Changing a minibinder against a bacterial C_GCAxxG_C_C family protein

A leucine on a surface loop marks this site on the target, a bacterial C_GCAxxG_C_C family protein. A lysine lies on the helix that follows, and a phenylalanine, a valine and an arginine form another patch.

Target sequence: MNINVDLNKVRETAEKYYRYGEFFCSEAVVKTIRDEFKLDLPDEVIAMASGFPVGIGRAGCTCGAVTGGVMAIGMVFGRTKAKDEKVNKALMLSKELHDDFREKNKTLCCRILTKDMVLGTPEHKKQCIRFTGEVTEKVAEIIIREFNK

Starting binder, 74 residues: GRIAREVRRLHRYRRRVARERGLSRRQLRRLRDVYVEFAQRVMQLNLDEETEPIWRAFQRIARRFLRDVERVAQ

Predicted structure:
Amino acid sequence: MNINVDLNKVRETAEKYYRYGEFFCSEAVVKTIRDEFKLDLPDEVIAMASGFPVGIGRAGCTCGAVTGGVMAIGMVFGRTKAKDEKVNKALMLSKELHDDFREKNKTLCCRILTKDMVLGTPEHKKQCIRFTGEVTEKVAEIIIREFNK
Amino acid sequence: GRIAREVRRLHRYRRRVARERGLSRRQLRRLRDVYVEFAQRVMQLNLDEETEPIWRAFQRIARRFLRDVERVAQ
Repeated sequence: MNINVDLNKVRETAEKYYRYGEFFCSEAVVKTIRDEFKLDLPDEVIAMASGFPVGIGRAGCTCGAVTGGVMAIGMVFGRTKAKDEKVNKALMLSKELHDDFREKNKTLCCRILTKDMVLGTPEHKKQCIRFTGEVTEKVAEIIIREFNK
Repeated sequence: GRIAREVRRLHRYRRRVARERGLSRRQLRRLRDVYVEFAQRVMQLNLDEETEPIWRAFQRIARRFLRDVERVAQ
């Protein structure tokens, strides 16, 4: 794992994945964090993110950038052993991400986040690009902070 | 190309919805699901001069389609 990571590059890399349609928001966050921090994880972690876009499989609620961010926190801080207390840190950091996003954007729901925008418009696309980059950057900040303690 | 063809298909569905009354809630949900699927495909396009006509066409159709579905649902 490498924590010598440029936050602007991380944000822009995730934005590009979404901007050019290569990956949806949750996938872009997961892929960027894995790649930029050089986590030893298989491509299947990206596939695990594929069900979350457009508010969990197009259901329209819970932004895919946020769910991808929660997954990325789990990739670094989560547990793989039964009853391992490491899960508590992953939960605490995921709540920090959740609360930061909600405070900045007032909600986590894609329909509410775009209530003045019609789904599939250029404005909606621009907002999702920004959210994807914003969340990826926040996750990277959290990782760097926690490893520099 | 492919996206433009899908946008034209959505426009045809929108016109059909506008003519029909008494659609079941299940039918209306399916039509909304079709719209969301097409929106997701359009969201994969880059925002540039080459794709701008597709974005404009879809945006116009999408606004009308959602209003039509909501009107028929009441």

The binder's second helix runs across target Leu119, Lys125 and the patch of Phe24, Val54 and Arg58. All structures here are computer-generated, and their binding effects are predicted rather than measured. Each variant is made from the best design so far, the incumbent, and replaces it only by doing better.

Variant 1. Problem: Evaluate the effect of Y35I on predicted affinity. Solution: Predicted affinity decreases. Binder Tyr35, on the second helix, lies against target Leu119 and hydrogen-bonds to its backbone. An isoleucine side chain cannot make that bond, but the variant has no reliable placement, so the cause is uncertain.

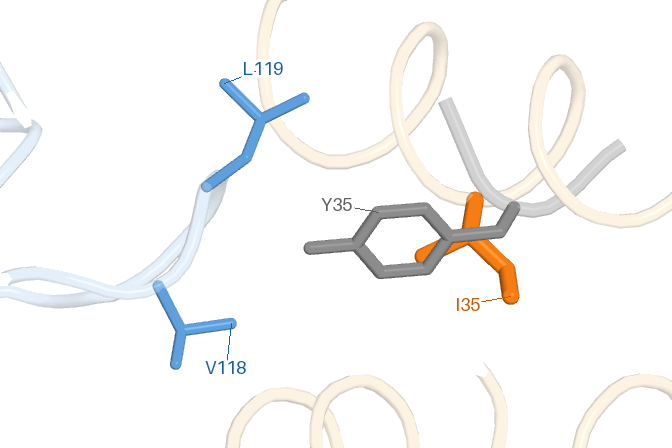
Y35I laid onto the earlier pose near target Val118 and Leu119, with the old side chain gray, the new one orange and target residues blue. Each close-up shows one of several predicted models, with close polar atoms joined by dashes; some don't hold up in repeat predictions, and the text doesn't count them.

Variant 2. Problem: Does A39Y show enhanced predicted affinity over the incumbent? Solution: No, it is predicted to be diminished. Binder Ala39, on the second helix, rests on target Leu119. With tyrosine the pose becomes uncertain, perhaps because the ring lacks room.

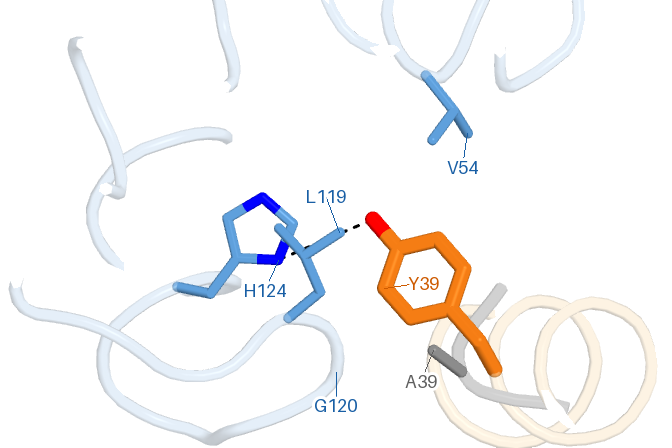
A39Y beside target Val54, Leu119, Gly120 and His124.

Variant 3. Problem: True or false: M43N with Q44I would boost modelled affinity. Solution: False; modelled affinity goes down. At the second helix's end, binder Met43 contacts target Gly120, His124, Lys125 and Cys128, while binder Gln44 meets target Phe24. No dependable pose emerges, and either change could be responsible.

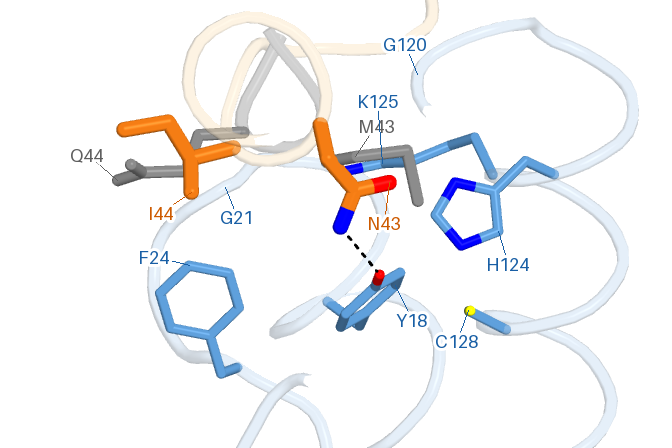
M43N and Q44I among target Phe24, Gly120, His124, Lys125 and Cys128.

Variant 4. Problem: Is A39Q an upgrade? Solution: No, a predicted downgrade. Flexible glutamine, like tyrosine, leaves the docking unresolved. Together they suggest that the space against target Leu119 suits a small side chain.

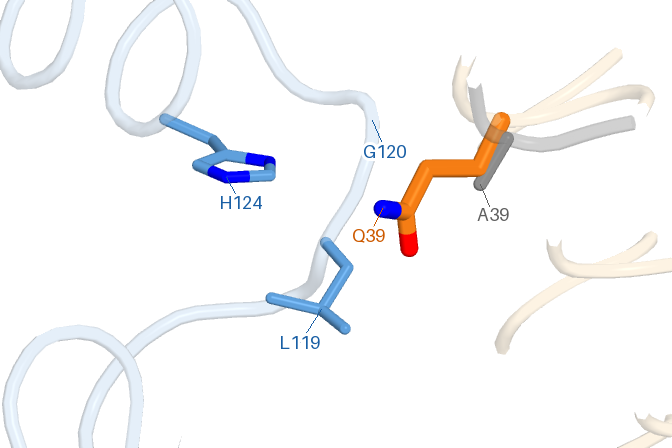
A39Q beside target Leu119, Gly120 and His124.

Variant 5. Problem: If you tried M43A, what outcome for binding would you anticipate? Solution: A predicted decline. The pose is uncertain, but methionine's long, nonpolar chain probably fills space between target Gly120, His124 and Lys125 that alanine cannot reach.

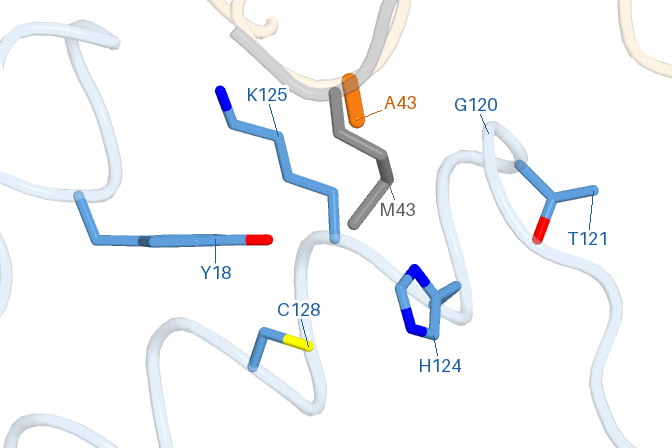
M43A among target Gly120, His124, Lys125 and Cys128.

Variant 6. Problem: Would Q40L with W55V outcompete the incumbent? Solution: No, it is predicted to lose. Binder Gln40, on the second helix, touches target Phe24 and Val54 and hydrogen-bonds to target Arg58. Binder Trp55, on the third, covers target Gly120 through Pro122 and Lys125. Losing either the amide or the broad ring might explain the lack of a convincing pose.

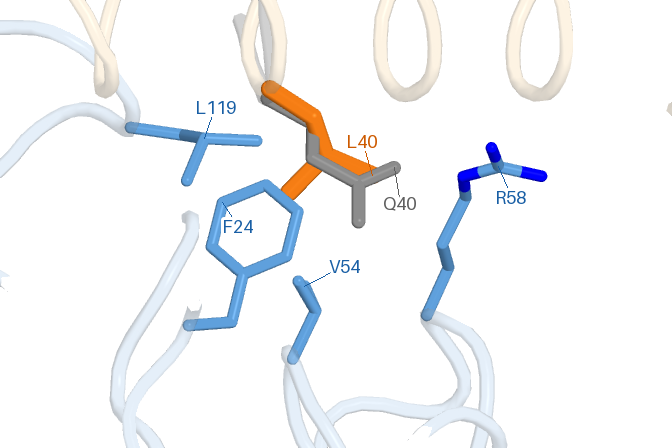
Q40L beside target Phe24, Val54, Arg58 and Leu119.

Variant 7. Problem: Evaluate the effect of Q40E with Q59H. Solution: Computed affinity decreases. Glutamate could in principle pair with target Arg58, but no trustworthy pose supports this. Binder Gln59, on the third helix against target Thr121, changes too, so the effects cannot be separated.

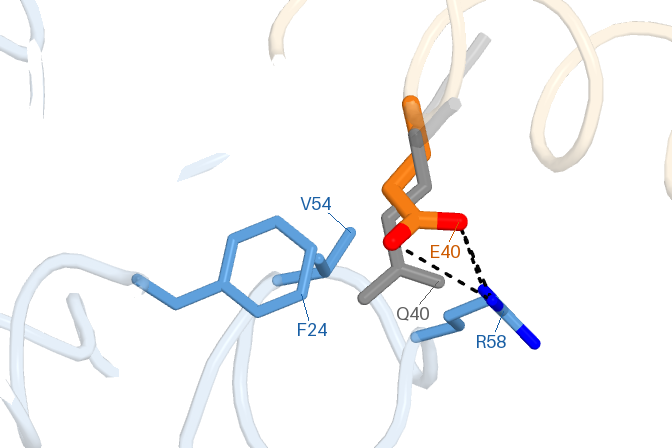
Q40E beside target Phe24, Val54 and Arg58.

Variant 8. Problem: Does V36L show enhanced predicted affinity? Solution: No, it is predicted to be comparable. Binder Val36, on the second helix, touches target Arg58, whereas leucine reaches target Ile112, Leu113 and Leu119. Binder Tyr35 also gains target Leu113, and binder Met43 gains target Leu119. The exchange appears even, and the incumbent stays.

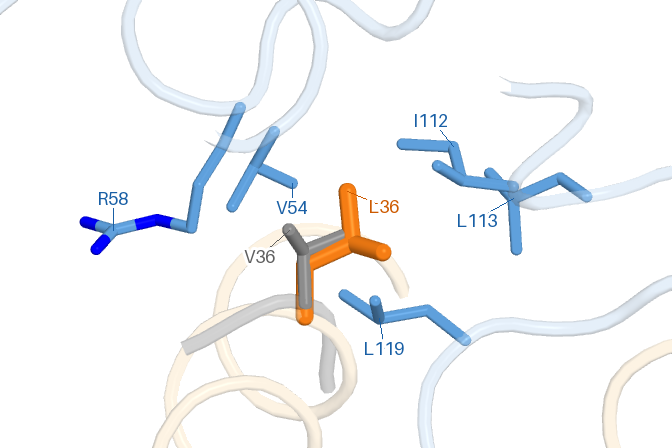
V36L among target Val54, Arg58, Ile112, Leu113 and Leu119.

Variant 9. Problem: True or false: Y35L with R63A would boost computed affinity. Solution: False; computed affinity goes down. The changes remove binder Tyr35's hydrogen-bonding hydroxyl and shorten binder Arg63, which leans on target Val118 from the third helix. The resulting placement is too doubtful to assign a cause.

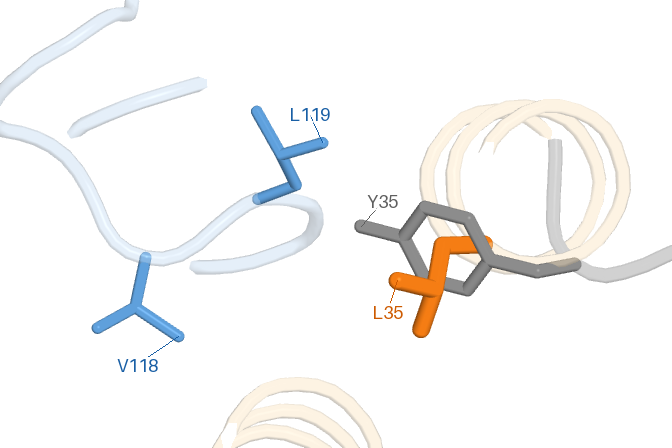
Y35L beside target Val118 and Leu119.

Variant 10. Problem: Is Y35D an upgrade? Solution: Yes, a large predicted upgrade, and the new incumbent. Aspartate only grazes target Leu119 and lacks tyrosine's backbone bond, but the binder shifts. On its first helix, Ala4 gains target Pro122, while Arg8 meets target Thr121 and forms a salt bridge with target Glu123. Binder Gln40, Met43 and Leu47 lose packing against target Arg58, Cys128 and Pro122, respectively. The benefit plausibly comes from the new seating.

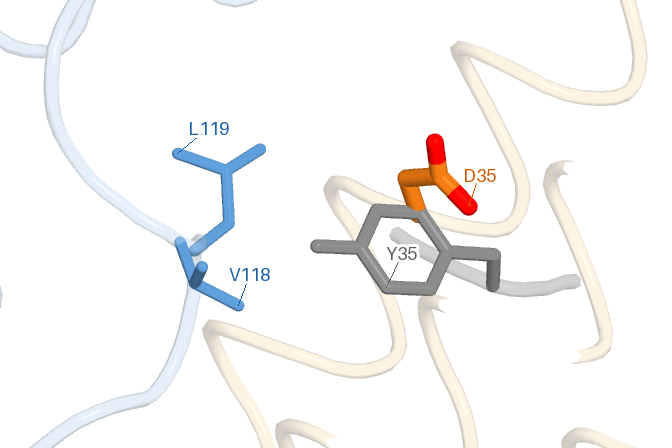
Y35D beside target Val118 and Leu119.

Variant 11. Problem: If you tried D35I with E49N, what would you anticipate? Solution: A predicted improvement, and both changes carry forward. Binder Ile35 restores nonpolar packing against target Leu119, while binder loop position 49 has no lasting target contact before or after. This design differs from the unsuccessful variant 1 only by E49N, so that change appears to matter alongside isoleucine, although the contacts do not explain how.

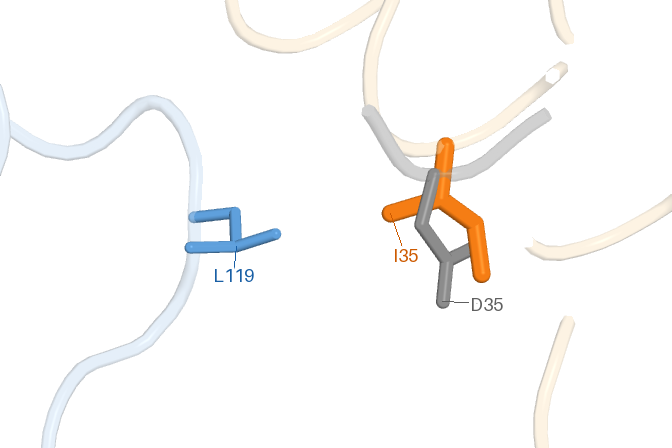
D35I beside target Leu119.

Variant 12. Problem: Would H11F with L45V outcompete the incumbent? Solution: No, it is predicted to lose heavily. Binder His11, on the first helix, lies against target Val118 and Leu119 and hydrogen-bonds to the latter's backbone, which a phenyl ring cannot do. Binder loop residue Leu45 bonds through its backbone to target Lys125. Either change might account for the unsettled pose.

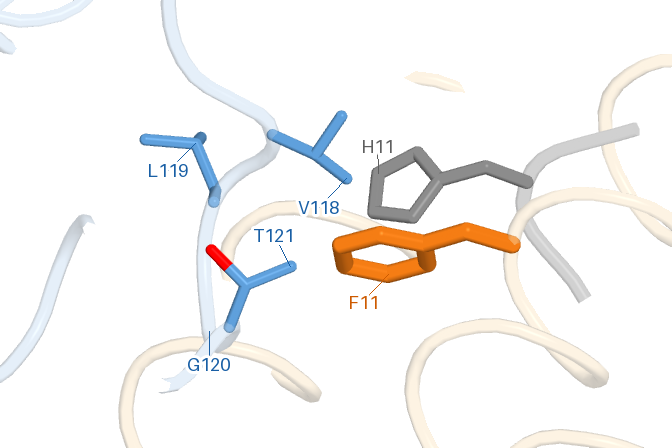
H11F beside target Val118, Leu119, Gly120 and Thr121.

Variant 13. Problem: Evaluate the effect of V42H. Solution: Predicted affinity decreases sharply. Binder Val42, on the second helix, hardly reaches target Gly120. Histidine makes fuller contact, but binder Val36 loses target Val54 and binder Leu47 loses target Lys125. The ring may disturb how the helix sits.

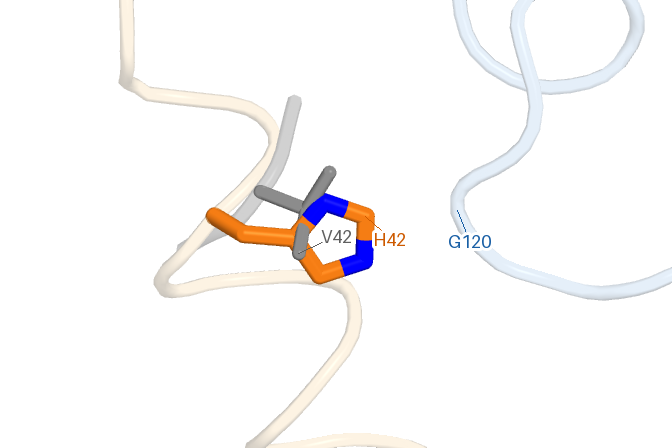
V42H beside target Gly120.

Variant 14. Problem: Does H11Y show enhanced modelled affinity? Solution: No, modelled affinity is diminished. Tyrosine keeps the packing against target Val118 and Leu119 and the backbone hydrogen bond, but binder Arg8 loses target Thr121. The longer side chain may nudge the first helix aside.

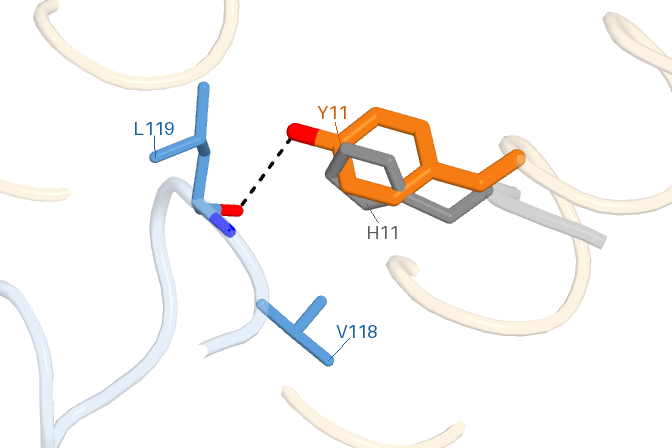
H11Y beside target Val118 and Leu119.

Variant 15. Problem: True or false: H11T with V42L would boost predicted affinity. Solution: False; predicted affinity falls steeply. Threonine may be too short to reach target Leu119's backbone, and leucine may fit poorly near target Gly120. With paired changes and no credible pose, both remain guesses.

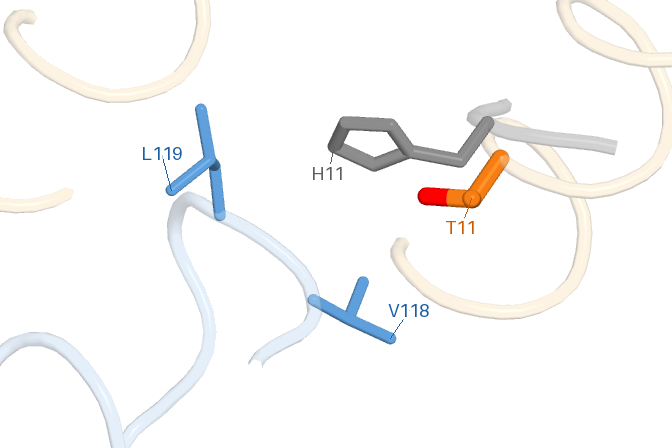
H11T beside target Val118 and Leu119.

Variant 16. Problem: Is V42S an upgrade? Solution: No, a large predicted downgrade. The placement becomes unreliable, which valine's faint contact with target Gly120 does not explain. Since small serine and bulky histidine both fare badly, valine's compact, nonpolar shape may support the binder's own fold.

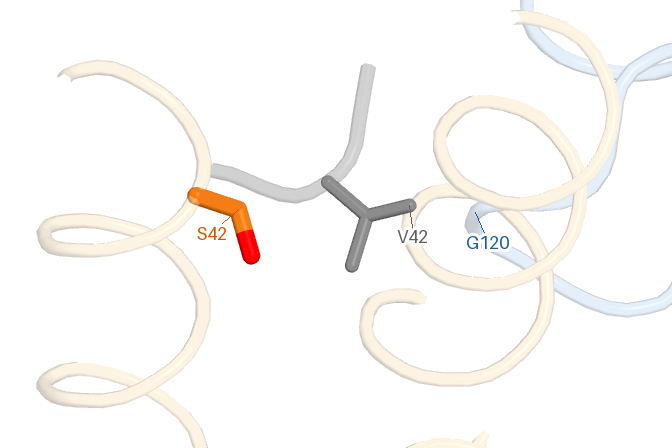
V42S laid onto the earlier pose near target Gly120.

Variant 17. Problem: If you tried Q40L with L47V, what would you anticipate? Solution: A predicted decline. Binder Leu40 still touches target Phe24, Val54 and Arg58 but loses the hydrogen bond to that arginine. Binder Glu37 loses its salt bridge there too, although binder Arg41's like charge is no longer close. In the binder's loop, Val47 loses leucine's contact with target Lys125. Either set of losses could contribute.

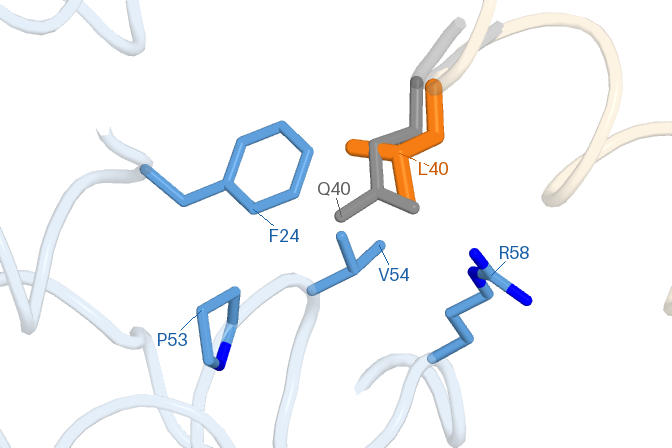
Q40L among target Phe24, Pro53, Val54 and Arg58.

Variant 18. Problem: Would V7I with A39I outcompete the incumbent? Solution: No, it is predicted to lose by a wide margin. Binder position 7, on the first helix, moves from target Gly120 to Thr121, while binder Ile39 stays against target Leu119. New contacts include a salt bridge from binder Asp48 to target Arg19, but binder Ala4 loses target Pro122, and binder Arg8 loses target Thr121 and Glu123. Extra bulk at either position may unseat the first helix.

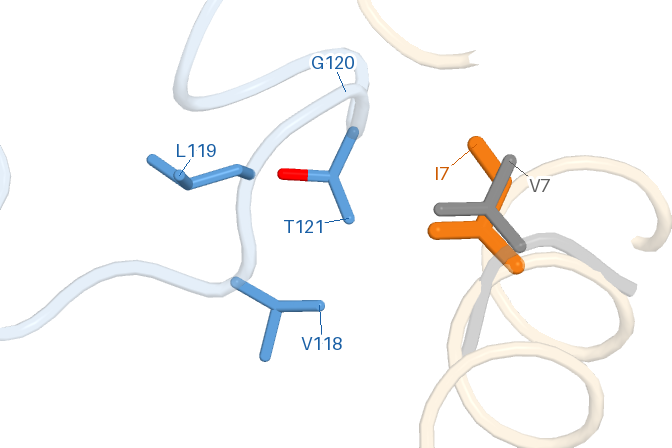
V7I beside target Val118, Leu119, Gly120 and Thr121.

The best design overall is variant 11, which carries Y35I and E49N relative to the start. It is predicted to bind far better, with a confidently modelled interface.

Final binder: GRIAREVRRLHRYRRRVARERGLSRRQLRRLRDVIVEFAQRVMQLNLDNETEPIWRAFQRIARRFLRDVERVAQ

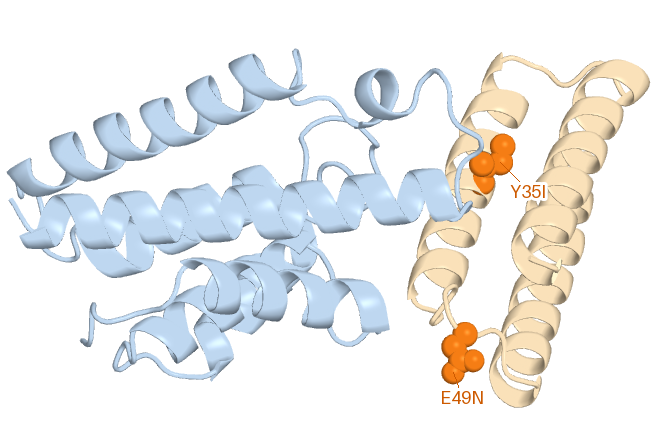
The final complex, with the target pale blue, the binder pale orange and the Y35I and E49N side chains as orange spheres.

Around target Leu119, the predictions favor a close fit: binder His11 bonding to the backbone, a small Ala39, and nonpolar Ile35 when accompanied by Asn49. Aspartate also serves at binder position 35, so packing there is not essential. Further along the target, they favor binder Val7 against Gly120, binder Ala4 against Pro122, and the positive binder Arg8 paired with Glu123.

Near target Lys125, the favored design keeps the binder's long, nonpolar Met43, with Leu47 alongside and backbone hydrogen bonds from Met43 and Leu45. At target Arg58 it offers polar partners, binder Gln40 and Glu37, although neither is changed alone.

The predictions discourage enlarging binder Ala39, trimming Met43, replacing Val42 with a polar residue, or swapping His11 for a larger ring. They also caution against valuing a new contact without checking what is lost elsewhere.